The binder covered a mostly helical patch on H-NS, a bacterial protein that organizes the chromosome. Parts of the target near the two ends of its chain came together there, presenting hydrophobic side chains among lysines and glutamates.

Target sequence: MADIVTLKAICEELKLDPREARERLRAAASDPKANPELANSRKPRTPWQWVKGSNAEKEAKKVLWEPKK

Starting nanobody: EVQLLESGGGLVQAGDSLRLSCAASGRTSSIAATGWFRQAPGKEREFVAAIMRSEDITYYADSVKGRFTISRDNAKNTVYLQMNSLKPEDTAIYYCAAIAKYSGGHADEESAYAYWGQGTQVTVSS

Co-folded model of the target and the binder:
């Protein structure tokens, strides 16, 4: 069964600030050369969410967890 | 509760390789990520590398990129740090650390890591 992973769930599991997380995702999705699957997964007026195990989810987690500097 | 045990440290010459191991025991399913930190004499402890438990997502400090590789074997509850092209500047005590689910933070944040090993010495002579 395919599950959906939301930005909220990722932030809860990794204890990340949701506002900063959304800012990171907006910036990363604006760079489809670096983040092609994340950029292609963006849907207007939809919460950030992905199919569990998808490449878009992996790109999102990498952007969200990366060091702040 | 989680216990972490590092191994594989030692004395090597510049240019040599070493592989560090970090074996986890206890409630290992509560681990979200594992990382390595190091502390050289007279310096603050610094981030080296980290890997998520559930994904092949890794991060490296700039000083080790291209030379060090972090990997994991979930069946053995072990994380490895392959250190190639070692330099005298890599001399330090290397600590394995783990982030607990629901209480972590970003990969390089020392305060995100709830569990720590006792450390293993790596010495690189010129």
């Amino acid at each position: 069964m395919a599950d959906i992973v939301t930005l909220k769930a990722i932030c809860e599991e990794l204890k990340l600030d949701p506002r900063e997380a959304r800012e990171r995702l907006r910036a990363a999705a604006s760079d489809p050369k670096a983040n092609p699957e994340l950029a292609n997964s963006r849907k207007p007026r939809t919460p950030w969410q992905w199919v569990k195990g998808s490449n878009a989810e992996k790109e999102a987690k990498k952007v969200l967890w990366e060091p702040k500097k | 509760e989680v216990q972490l045990l590092e191994s594989g440290g030692g004395l090597v010459q510049a240019g040599d390789s070493l592989r560090l191991s970090c074996a986890a025991s206890g409630r290992t399913s509560s681990i979200a990520a594992t990382g390595w930190f190091r502390q050289a004499p007279g310096k603050e402890r610094e981030f080296v590398a980290a890997i998520m438990r559930s994904e092949d997502i890794t991060y490296y400090a700039d000083s080790v990129k291209g030379r060090f590789t972090i990997s994991r074997d979930n069946a053995k509850n072990t994380v490895y740090l392959q250190m190639n092209s070692l330099k005298p500047e890599d001399t330090a005590i290397y600590y394995c650390a783990a982030i607990a689910k629901y209480s972590g933070g970003h990969a390089d944040e020392e305060s995100a890591y709830a569990y720590w090993g006792q450390g293993t010495q790596v010495t690189v002579s010129s």

Residues are numbered sequentially along each chain, not by an antibody scheme. Every structure and every change in binding described here came from a computational model, not from an experiment.

At the start, the nanobody's three binding loops, CDR1 to CDR3, met around target W65. CDR2 also lay along target K61 and K62, while CDR3 reached from E13 and L14 to the end of the target chain. Each step was made on the running best and compared with it.

## Step 1: A33->V

Binder A33, in CDR1, rested against target W65. Changing it to valine was expected to hurt binding. The model could not place the variant reliably, so its contacts were unknown, but a branched side chain may have crowded the indole ring.

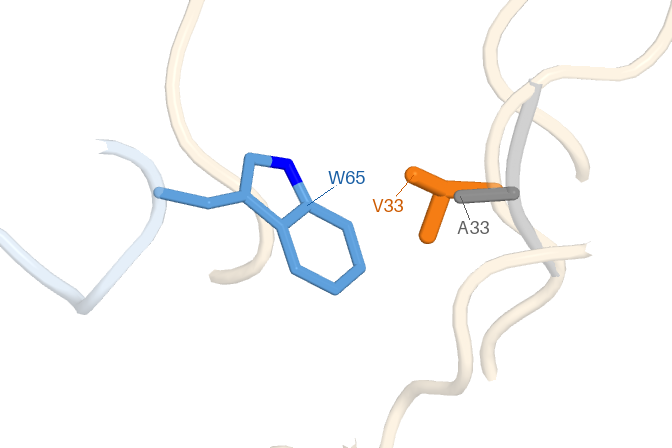
A33->V beside target W65, with the variant laid onto the earlier pose; in the close-ups the old side chain is gray, the new one orange and target residues blue. In every panel, a dashed line is a polar contact in that particular model; some don't hold up in repeat predictions, and the text doesn't count them.

## Step 2: A50->I

Binder A50, in CDR2, also lay against target W65. Isoleucine here was expected to hurt, and no dependable pose emerged. Although a hydrophobic side chain suits tryptophan chemically, this one was probably too large.

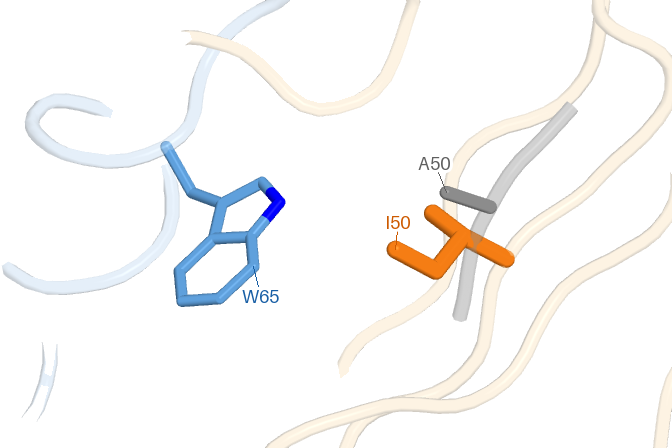
A50->I next to target W65.

## Step 3: Y59->I

Binder Y59, in CDR2, lay across target K62, W65, E66 and P67, and hydrogen-bonded to the backbone of K62 and E66. The swap was expected to help and became the running best.

I59 touched the same residues without the hydrogen bonds. Binder M52 gained contact with target L14, while binder Y102 lost its contact with E12 and its backbone bond to E13. A compact aliphatic side chain may have fitted this surface well enough to outweigh the lost bonds.

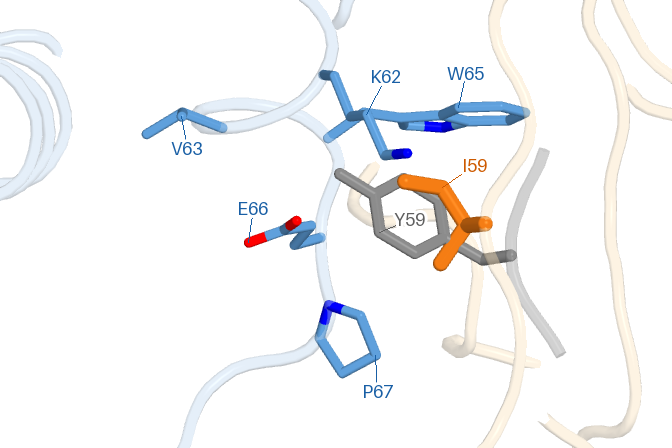
Y59->I with target K62, V63, W65, E66 and P67.

## Step 4: E55->K + G104->N + A107->S

Binder E55, in CDR2, formed a salt bridge with target K61 but sat near the like charge of E13. In CDR3, G104 grazed target L14 and K15, and A107 rested on W65, sharing a backbone hydrogen bond with it.

Together the swaps were expected to hurt greatly, and the binding geometry became uncertain. A lysine might repel K61, and serine would put a polar group against W65, but the blame could not be assigned.

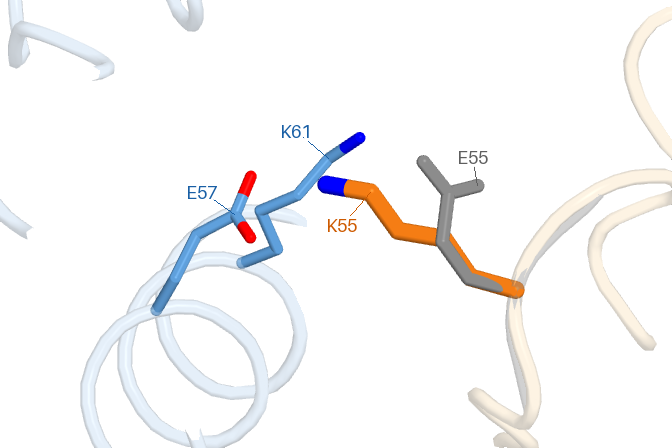
E55->K near target E57 and K61, with the variant laid onto the earlier pose.

## Step 5: A32->Y + I59->Y + Y102->G

Binder A32, in CDR1, had no steady contact. I59 covered target K62 and W65 through P67, and Y102, in CDR3, only brushed E13 and K15. This combination was expected to hurt.

Y32 reached target E13 and L14, hydrogen-bonding to E13, while G102 stayed at the edge of K15. Y59 regained its bond to the K62 backbone, but binder M52 lost L14. Undoing step 3 plausibly contributed, though that swap was not isolated here.

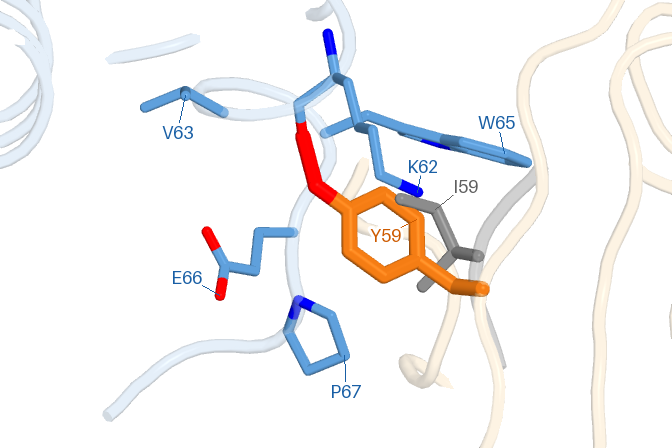
I59->Y with target K62, V63, W65, E66 and P67.

## Step 6: T58->A

Binder T58, in CDR2, made only glancing contact with target K62. Alanine was expected to neither help nor hurt, and was not kept. Its contact was equally faint, suggesting that the threonine side chain contributed little.

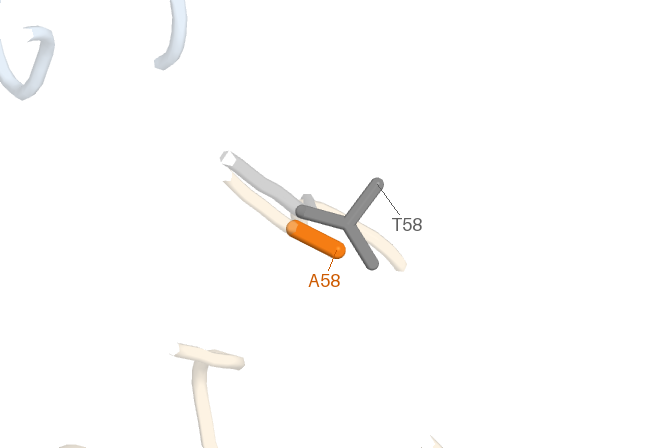
T58->A, with no target residue close enough to draw.

## Step 7: I59->F + S103->R + G105->S

Binder I59 lay on target K62 and W65 through P67. In CDR3, S103 skimmed K15, and G105 made backbone hydrogen bonds to L14 and W65. The set was expected to hurt.

F59 and R103 kept the old contacts, but S105 lost both bonds. Binder A50 and I57 came away from W65, and I57 from K61, although D108 gained bonds to the backbone of target K68 and K69. Glycine may have allowed a close approach that serine could not, but the other swaps could also have mattered.

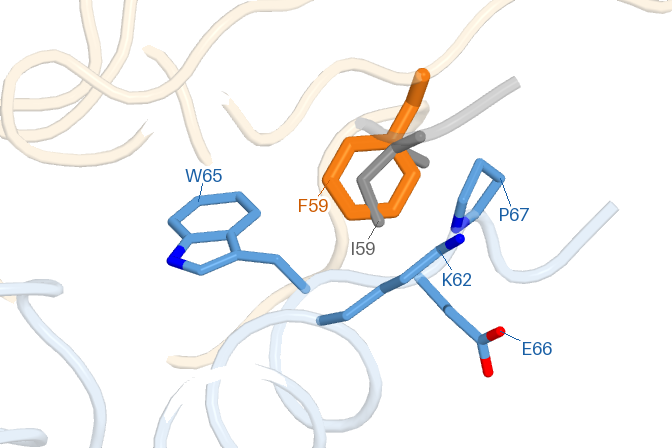
I59->F with target K62, W65, E66 and P67.

## Step 8: A107->M

Binder A107 met target W65 through both close packing and a backbone hydrogen bond. Methionine was expected to hurt severely, leaving no trustworthy pose. With the backbones so close, there was probably little room for a long side chain.

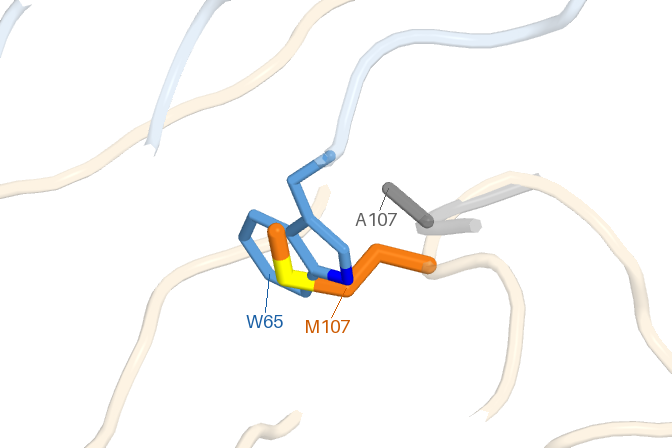
A107->M beside target W65, with the variant laid onto the earlier pose.

## Step 9: I57->L + S103->Q + G104->L

Binder I57, in CDR2, lay against target K61, K62 and W65, while S103 and G104 lightly touched the L14 and K15 region. These swaps were expected to hurt.

L57 kept its partners, Q103 hydrogen-bonded to K15, and L104 pressed against E13, L14 and W65. However, binder M52 lost L14 and G105 lost its bond to W65. The new contacts may have displaced more useful ones.

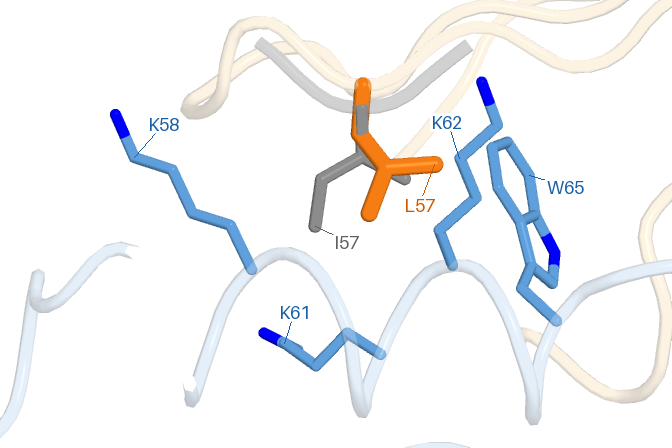
I57->L with target K58, K61, K62 and W65.

## Step 10: M52->L

Binder M52, in CDR2, touched target L14, K61 and W65. Leucine was expected to help, and it joined I59 in the running best.

L52 kept L14 and W65 but gave up K61. Binder Y102 recovered its contact with E12 and its backbone bond to E13, H106 gained a bond to the W65 backbone, and I57 lost W65. The shorter, less flexible leucine may have fitted the hydrophobic pair more snugly and let CDR3 settle.

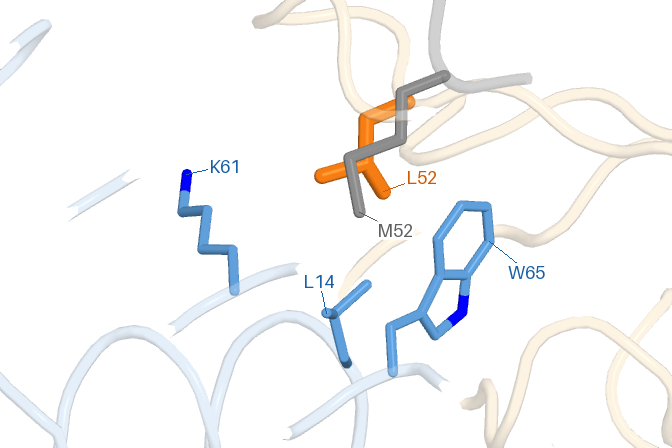
M52->L with target L14, K61 and W65.

## Step 11: A32->L

Binder A32 now sat at the fringe of target E13 and L14. Leucine was expected to make little difference, so the running best stood. L32 only grazed E13, and binder Y102 lost its hold on E12 and E13, which suggested that those contacts were dispensable.

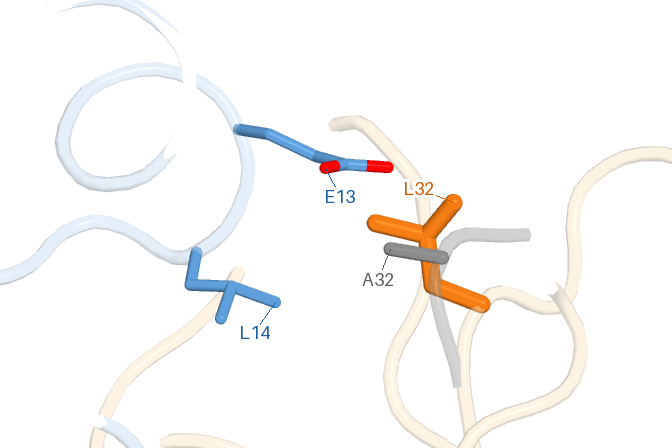
A32->L near target E13 and L14.

## Step 12: A32->L + R53->F + Y102->N

Binder A32 brushed target E13 and L14, and R53, in CDR2, had no steady partner. Y102 lay against E12 and E13, with a backbone bond to E13. The combination was expected to help, and all three swaps entered the running best.

L32 and N102 made only faint contact, with E13 and K15 respectively, and F53 made none consistently. Binder S54 gained a hydrogen bond to target K61, while E55 lost its salt bridge there and T58 lost a backbone bond to K62. These contacts did not explain the gain. Since A32->L alone had been neutral, the benefit probably required at least one of the other swaps.

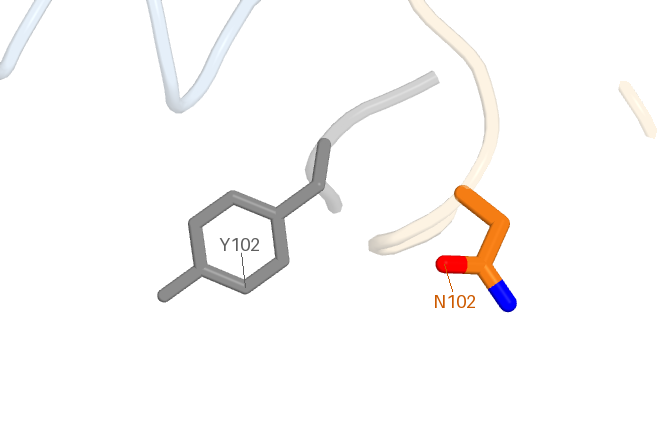
Y102->N, with the old binder laid onto the new pose and no target residue close enough to draw.

## Step 13: A33->Y

Binder A33 still rested against target W65. Tyrosine was expected to hurt badly. Y33 touched W65, but binder I99, in CDR3, lost its own contact with that residue. Together with the valine in step 1, this suggested a space suited to a very small side chain.

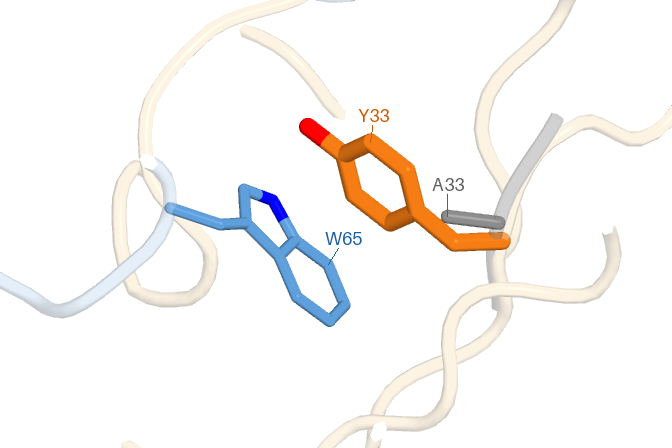
A33->Y beside target W65.

## Step 14: T34->M

Binder T34, in CDR1, had no lasting contact with the target. No real change in binding was expected from methionine, which was not kept. M34 also stayed out of the interface.

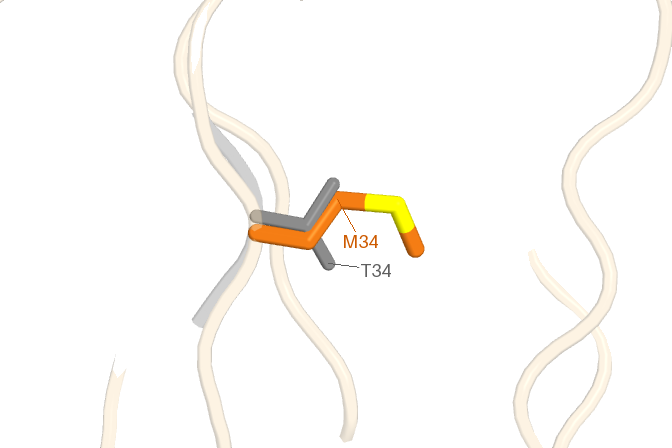
T34->M, with no target residue near enough to show.

## Step 15: I51->W + G104->K + H106->R

Binder I51, in CDR2, grazed target W65, and G104 grazed L14 and K15. H106 lay against L16 and hydrogen-bonded to the backbone of L64 and E66. The swaps were expected to hurt considerably.

W51 remained marginal, while K104 met target E13, L14 and K15. R106 kept the backbone bonds, widened its contacts and formed a salt bridge with E20, but approached the positive R24. Binder L52 lost L14, and S54 lost its bond to K61. Crowding or repulsion may have been responsible, though no swap was tested alone.

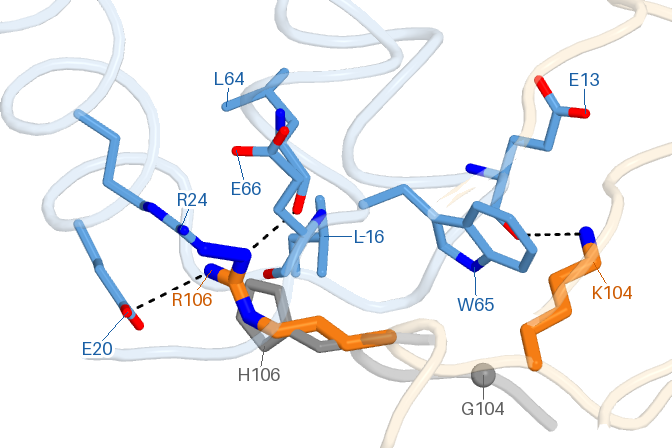
H106->R and G104->K with target E13, L16, E20, R24, L64, W65 and E66.

## Step 16: A100->P

Binder A100, in CDR3, made no steady target contact. Proline was expected to leave binding about the same and was not adopted. P100 also stayed clear of the target; binder S54 gained a hydrogen bond to E13 and I99 lost W65, changes that may have offset each other.

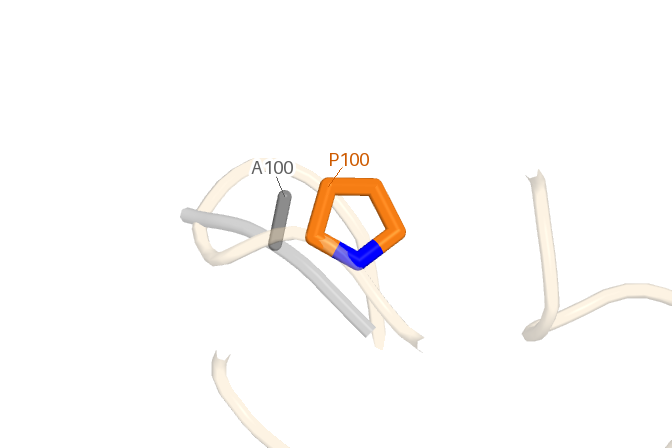
A100->P, with no target residue within drawing distance.

## The final design

The best design overall came from step 12 and carried A32->L + M52->L + R53->F + Y59->I + Y102->N. It was predicted to bind far better than the start, with moderate confidence in the modelled interface.

Final nanobody: EVQLLESGGGLVQAGDSLRLSCAASGRTSSILATGWFRQAPGKEREFVAAILFSEDITIYADSVKGRFTISRDNAKNTVYLQMNSLKPEDTAIYYCAAIAKNSGGHADEESAYAYWGQGTQVTVSS

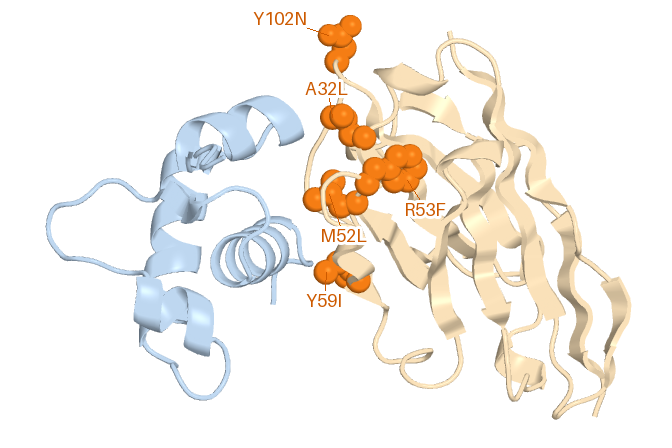
The whole final complex, with the target pale blue, the binder pale orange and side chains that differ from the start as orange spheres.

The predictions favored a close fit around target W65. Binder A33, A50 and A107 did best as alanines, with I99 also touching the tryptophan. Medium aliphatic side chains suited position 52, against target L14 and W65, and position 59, along K62 through P67. Binder I57 and S54 supplied packing and a hydrogen bond at K61, while G105, H106 and A107 held the target through hydrogen bonds, mostly to its backbone.

The changes to avoid, by these predictions, were larger side chains at binder positions 33, 50 and 107. Keeping G104 and G105 also looked prudent, although they were only replaced alongside other swaps. New hydrogen bonds or salt bridges at the rim did not rescue designs that disturbed the packing around target L14 and W65.